# Shaping a minibinder for a glyoxalase-family protein

The target is a glyoxalase/fosfomycin resistance/dioxygenase domain-containing protein.

Target sequence: MNHLFSRLVYIYIGTSNYSADYEFYKNVLGAELLWEFEKFGAKVAGFDLCGLPYLLIADHVQAPSKRLIYEVQSLNAAMAQLQSKGWEVDGAEFEIPDGTCVNFKDRSGNEYAILEMTRPFILEKEWSRNKRKK

Starting binder: NSPNSFFSGGGFDPREFVRQVLAEFGVESLEEVSKKFLNDAFQLLFKLMVEGADREELFEELKALIKRYMSEHPEEFFSEEFRRRQ

Folding the sequences together gives this model.
């Protein structure tokens, strides 16, 4: 069994009111806050609702939206597989804390990303180990 | 041409930022340096960003990382292809 996609690690969620949506995930759903990020025009919070996938809420993308972020063992191999079947990724590779990422959509416009985790869960590891601020 | 960025509202591109810092050392593209260095650079960058570092602090800390690599780990700094051409 050869799965290019190994696991769903994040769901990236656009919010229409970040503060209100943050309160919803934290206090109404009871998700555990893992970390917060605020820099360069972006607010992102990571929540553990029920283990993986972790929920990332963000203030700088269109809402409503959900993007399923799958881990792959090799980004290049996964991209080559998609391209060999005639499917194009959306835009260029980009870096997130965990590694290198690229977006794509299915035929209906549902949003996905693939991620090679060269720095697995560094925010979750460093945030909980070093500090409890913010 | 705006790369998708989960951790930026469009004003910051980590790959371009690292490229700009490397340019001060005569490195013209990310392909000239090793994946190990790049991974360390991005790890440092994101940790500093979470810790509240501003752009100037990020720039100076990445320069320090480059200098440390070039003096202490030169065979780990340049990519294998770049080293073969020397």
């Amino acid at each position: 069994m050869n799965h290019l996609f190994s696991r769903l690690v994040y769901i990236y969620i656009g919010t229409s009111n970040y503060s209100a949506d943050y309160e919803f995930y934290k206090n109404v759903l009871g998700a555990e806050l893992l970390w917060e990020f605020e820099k360069f025009g972006a607010k992102v919070a990571g929540f553990d609702l029920c283990g993986l996938p972790y929920l990332l809420i963000a203030d700088h993308v269109q809402a409503p939206s959900k993007r399923l972020i799958y881990e792959v063992q090799s980004l290049n191999a996964a991209m080559a597989q998609l391209q060999s079947k005639g499917w194009e990724v959306d835009g260029a590779e980009f870096e997130i804390p965990d590694g290198t990422c690229v977006n794509f959509k299915d035929r209906s416009g549902n949003e996905y990303a693939i991620l090679e985790m060269t720095r697995p869960f560094i925010l979750e590891k460093e945030w909980s180990r070093n500090k409890r601020k913010k | 041409n705006s790369p998708n960025s989960f951790f930026s509202g469009g004003g910051f591109d980590p790959r371009e930022f690292v490229r700009q810092v490397l340019a001060e050392f005569g490195v013209e593209s990310l392909e000239e340096v090793s994946k190990k260095f790049l991974n360390d650079a991005f790890q440092l960058l994101f940790k500093l960003m979470v810790e509240g570092a501003d752009r100037e602090e990020l720039f100076e800390e990445l320069k320090a990382l480059i200098k440390r690599y070039m003096s202490e780990h030169p065979e780990e700094f340049f990519s294998e292809e770049f080293r073969r051409r020397q």

Nothing here is measured in a lab: every structure and every effect is a computed prediction.

## The second helix and nearby sites

Would you expect the binder mutations G11D and N39V to destabilise the complex? Yes, it is predicted to be less stable, so the starting design remains the reference for comparison. N39, in the second helix, hydrogen-bonds to the target's T118 and R119, which nonpolar valine only grazes. Loop position 11 just brushes the target's F40 either way. The lost bonds are a plausible cause, though G11D may contribute.

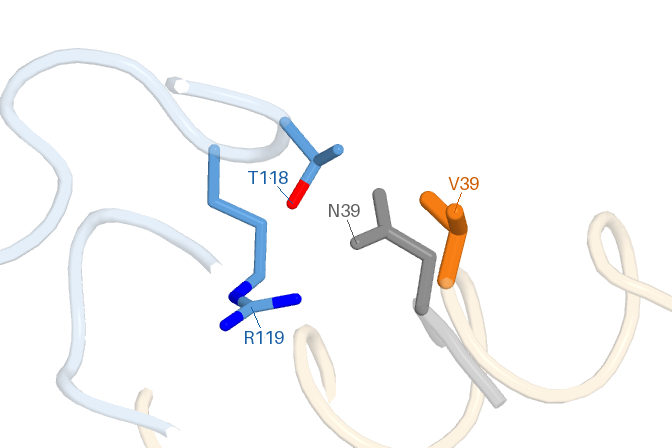
N39V beside the target's T118 and R119, with the old side chain gray, the new one orange and target residues blue. The close-ups each come from a single predicted structure, whose polar contacts are dashed; some don't hold up in repeat predictions, and the text doesn't count them.

Does A53P tend to improve or spoil predicted binding? It seems to do neither, and is not kept. Proline removes this loop residue's backbone hydrogen bond to the target's K39, suggesting that the bond is dispensable.

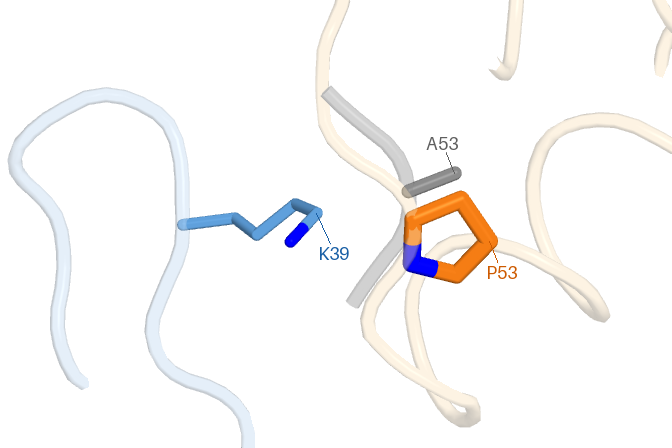
A53P near the target's K39.

If I need a binder at least as good as the reference, does M49G clear that bar? Yes, it roughly matches it in prediction, but does not replace it. M49, in the second helix, lies against the target's F37, K39 and F40, while glycine hardly reaches K39. The binder's F46 now meets the target's F40, perhaps compensating.

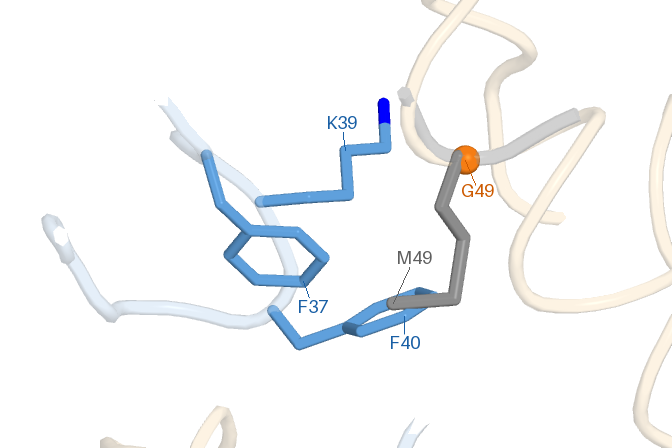
M49G with the target's F37, K39 and F40.

How is predicted binding affected by N39A with V50F? Negatively, and the pair is dropped. Alanine gives up the hydrogen bonds to the target's T118 and R119. Further along the helix, V50 touches only the target's W127, whereas phenylalanine also reaches W35 and L123. This design alone cannot separate the two effects.

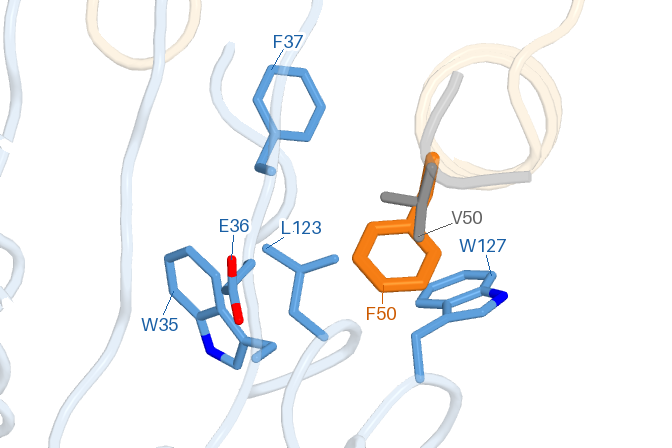
V50F among the target's W35, F37, L123 and W127.

How does R15Y alter the interaction? It is predicted to diminish it, so arginine stays. R15, in the first helix, forms a salt bridge with the target's E95. Tyrosine hydrogen-bonds to E95 and leans on the target's F94, but losing the charge pair probably outweighs that.

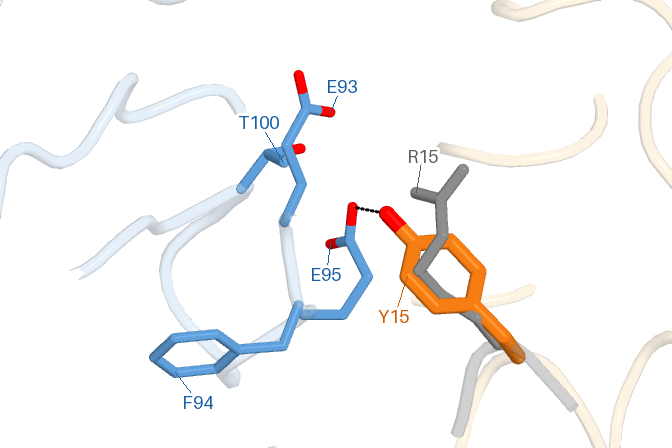
R15Y near the target's E93, F94 and E95.

Would you expect Q43R with K67E to destabilise the complex? No, predicted stability is about the same, and neither is adopted. Arginine at 43, in the second helix, rests against the target's R119 and I122, which glutamine only skims. Position 67, in the third helix, has no lasting target contact with either charge.

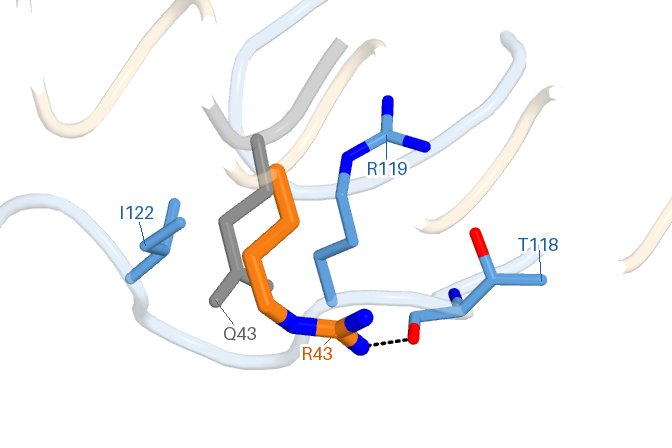
Q43R beside the target's T118, R119 and I122.

Do N4E and R15F tend to improve or spoil predicted binding? They spoil it badly and are discarded. Loop position 4 trades a hydrogen bond to the target's N103 for contact with F94, and F15 cannot form the salt bridge to the target's E95. The binder's F6 also loses its hold on the target's I69 and C101 and its backbone bond to Y12. The damage may therefore come from several places.

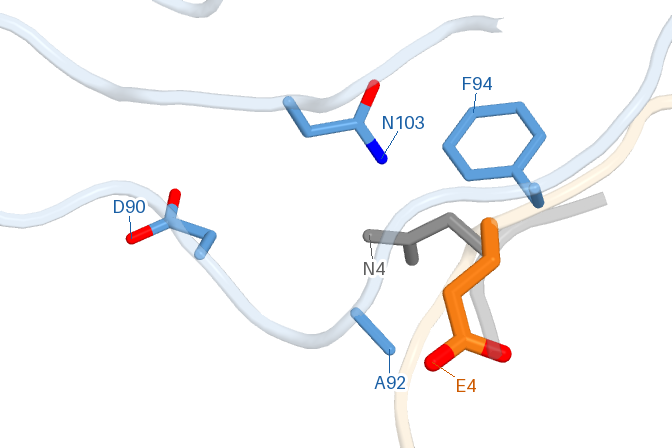
N4E near the target's D90, F94 and N103.

## The target-facing side of the second helix

Is N39M at least as good as the reference? No, it falls short in prediction and is set aside. Methionine touches the target's T118 but makes none of asparagine's hydrogen bonds to T118 and R119. Because it is the only mutation, this is the clearest sign that the site favors a polar partner.

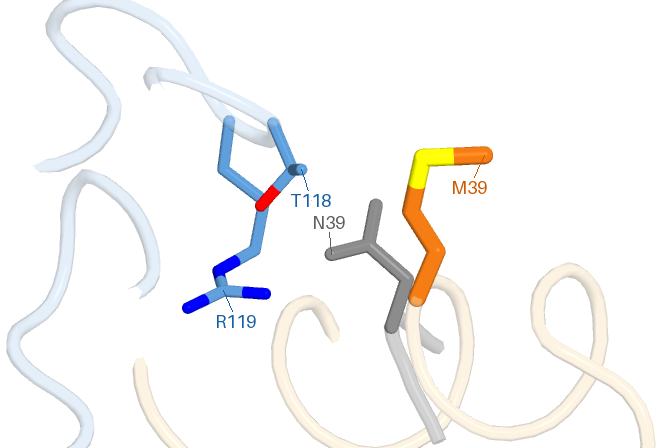
N39M beside the target's T118 and R119.

How is predicted binding affected by F42W? Negatively, so phenylalanine stays. Both rings lie against the target's E95 and R119, but with tryptophan the binder's N39 loses its bond to the backbone of the target's T118. The bulkier ring may disturb that neighbor, one helical turn away.

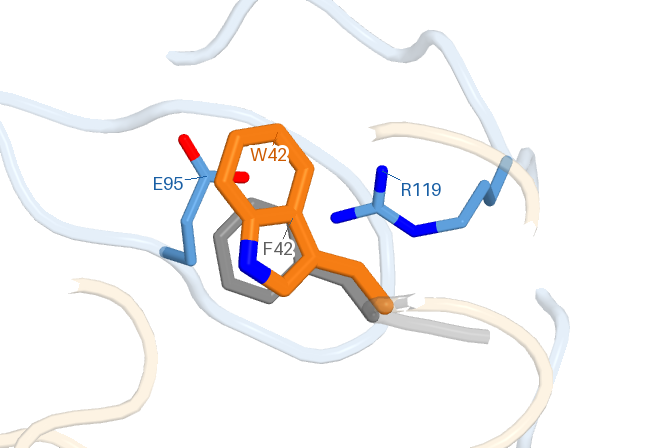
F42W with the target's E95 and R119.

How does V50F alone alter the interaction? It is predicted to enhance it, and this design becomes the reference. Valine reaches only the target's W127, while the larger ring spans W35, L123 and W127, probably filling this hydrophobic patch better. That points to N39A as the liability in the earlier pair.

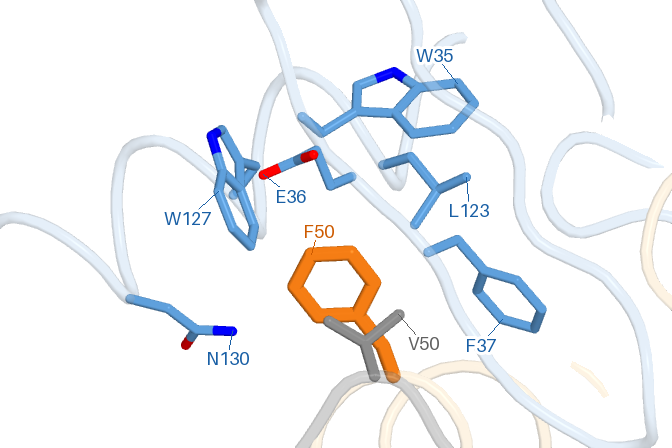
V50F among the target's W35, F37, L123 and W127.

Would you expect G10Y with F42R to destabilise the complex? Yes, the predicted loss is large, and both are rejected. In the reference, loop residue G10 grazes the target's F40, and F42 rests on the target's E95. The new design cannot be placed reliably on the target, so its contacts offer no explanation. Tyrosine might crowd the loop, or arginine might be repelled by the target's R119.

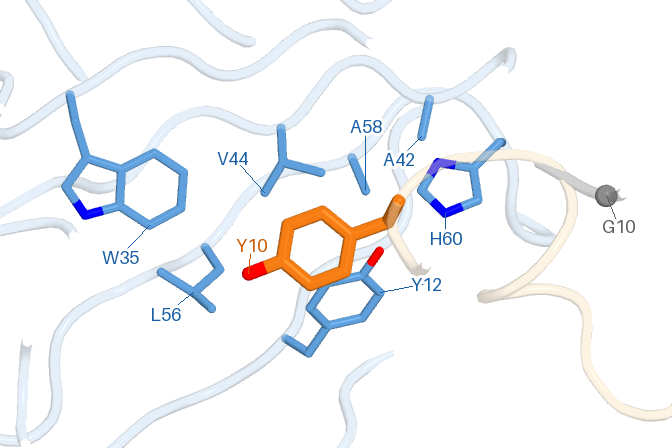
G10Y overlaid on the reference pose, near the target's Y12, W35, V44 and H60.

Does F42Y tend to improve or spoil predicted binding? Apparently neither, and the reference stands. Tyrosine keeps the contact with the target's E95 and adds R119, while the binder's R15 gains a salt bridge to the target's E93. These additions bring no clear benefit.

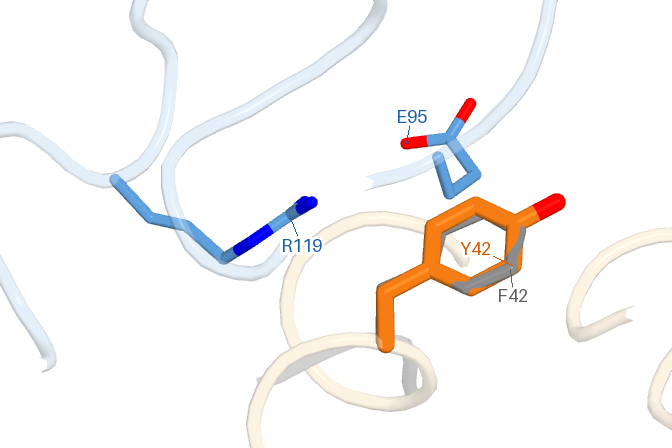
F42Y with the target's E95 and R119.

## The N-terminal loop and the second helix

Do S2L and P3M give a binder at least as good as the reference? Yes, the prediction is about level, though they are not carried forward. Position 2 stays clear of the target, and M3 only brushes the target's H60, which proline does not reach. The added hydrophobic groups seem to have little to bury against.

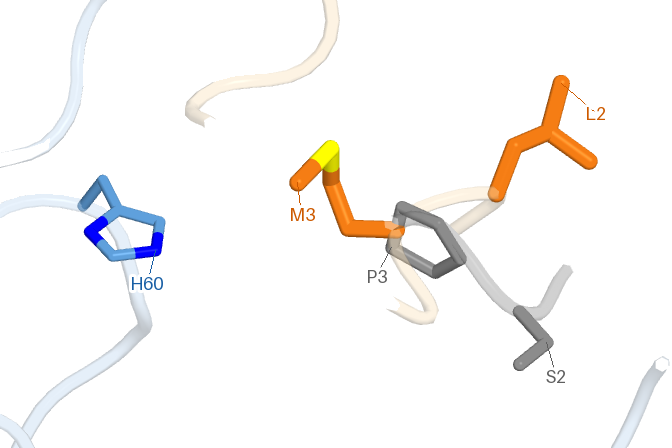
S2L and P3M near the target's H60, with the old binder overlaid on the new pose.

How is predicted binding affected by S8F with E51R? Positively, and the reference now carries both alongside V50F. Loop residue S8 only skims the target, whereas phenylalanine settles against the target's aromatic F37 and F40. In the second helix, E51 grazes the target's N130, while arginine forms a salt bridge with E126. Both make chemical sense, but neither can be credited separately.

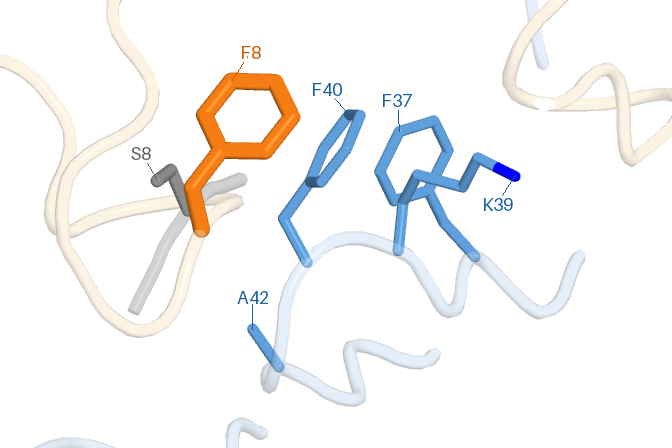
S8F beside the target's F37, K39, F40 and A42.

How does F42Y alter the interaction in this new reference? It leaves it essentially unaltered in prediction, and is not kept. Both rings touch the target's E95 and R119, and the extra hydroxyl makes no new hydrogen bond to the target.

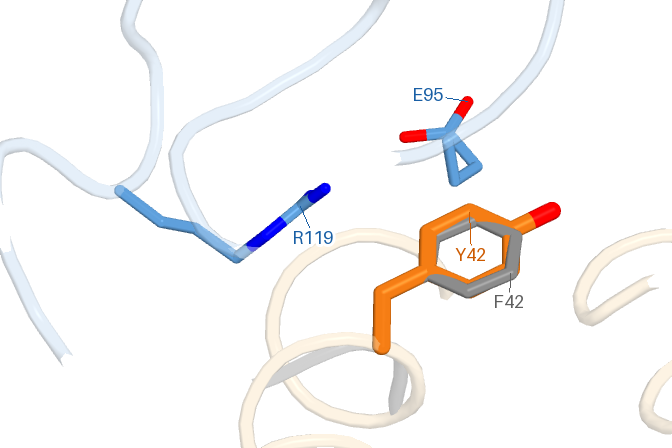
F42Y in the updated binder, with the target's E95 and R119.

Would you expect F12N with F50L to destabilise the complex? Yes, modelled stability falls, so both are dropped. Loop position 12 still touches the target's F40 and gains a hydrogen bond to its backbone. Leucine at 50 keeps the target's L123, E126 and W127 but loses W35 and F37, and the binder's F6 loses its backbone bonds to the target's Y12 and H60. Removing either ring could be responsible.

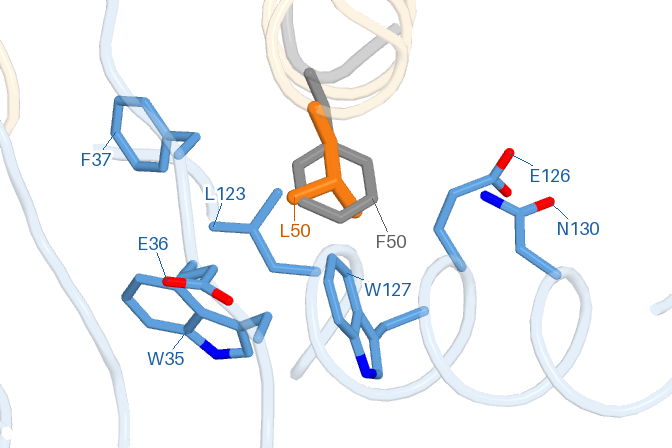
F50L among the target's W35, F37, L123, E126 and W127.

Do F8S and F50V tend to improve or spoil predicted binding? They spoil it, and the phenylalanines stay. Serine gives up close contact with the target's F37 and F40, and valine loses W35, E126 and W127. The binder's K47 also loses its salt bridge to the target's E126. R51 is still present, so it apparently cannot make up for both rings.

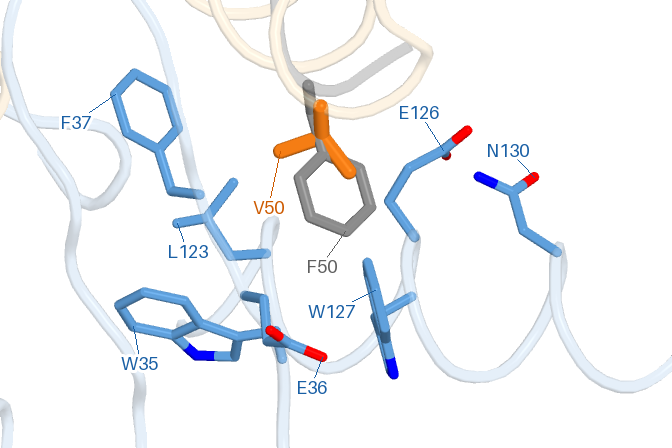
F50V among the target's W35, F37, L123, E126 and W127.

Does F6L give a binder at least as good as the reference? Yes, it roughly matches it in prediction, without replacing it. Leucine at this loop site keeps the backbone bonds to the target's Y12 and H60 and still touches Y12, F94 and I96, but loses R67, I69, C101 and N103. The retained contacts may be the ones that matter most.

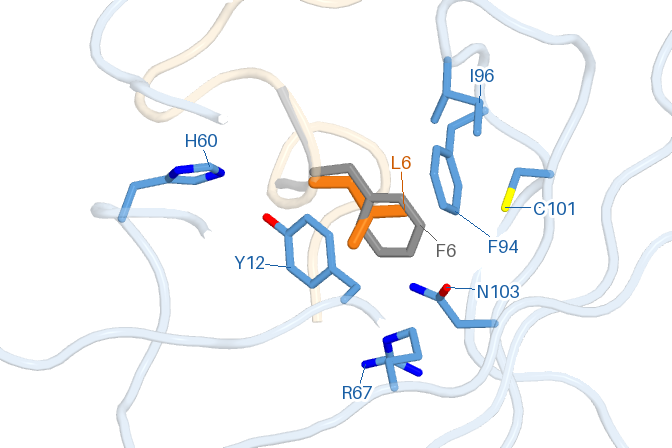
F6L among the target's Y12, H60, F94 and I96.

## The whole interface

The best design carries S8F, V50F and E51R. It is predicted to bind better than the start, with a confidently modelled interface.

Final binder: NSPNSFFFGGGFDPREFVRQVLAEFGVESLEEVSKKFLNDAFQLLFKLMFRGADREELFEELKALIKRYMSEHPEEFFSEEFRRRQ

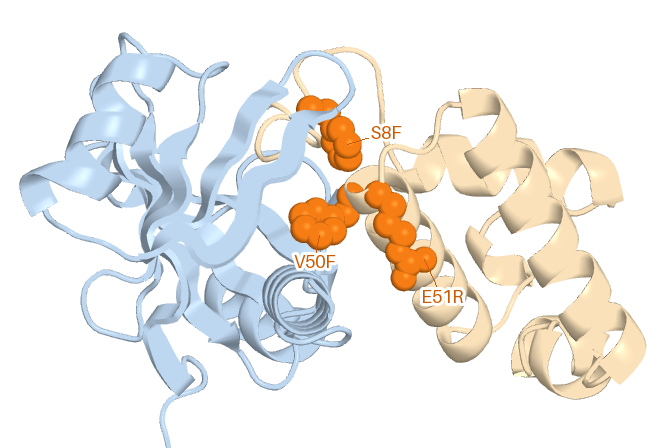
The final complex, with the target pale blue, the binder pale orange and the side chains that differ from the start as orange spheres.

What does this target want from a binder? The predictions favor hydrophobic contact supported by well-placed polar groups. In the binder's N-terminal loop, position 6 takes phenylalanine or leucine against the target's Y12, F94 and I96. F7, never varied, covers the target's W35, V44 and P97, and F8 meets F37 and F40. In the second helix, phenylalanine is favored at 50, over the target's W35, L123 and W127, while 42 accepts phenylalanine or tyrosine.

On the polar side, the predictions favor asparagine at 39, bonding to the target's T118 and R119, and arginine at 15, paired with E95. R51 pairs with the target's E126, though its benefit, like that of F8, is not isolated.

They disfavor nonpolar replacements at 39, uncharged rings at 15, tryptophan at 42, smaller side chains at 50 and the pairing of G10Y with F42R. The mutations tried at 2, 3, 43, 49, 53 and 67 make little predicted difference.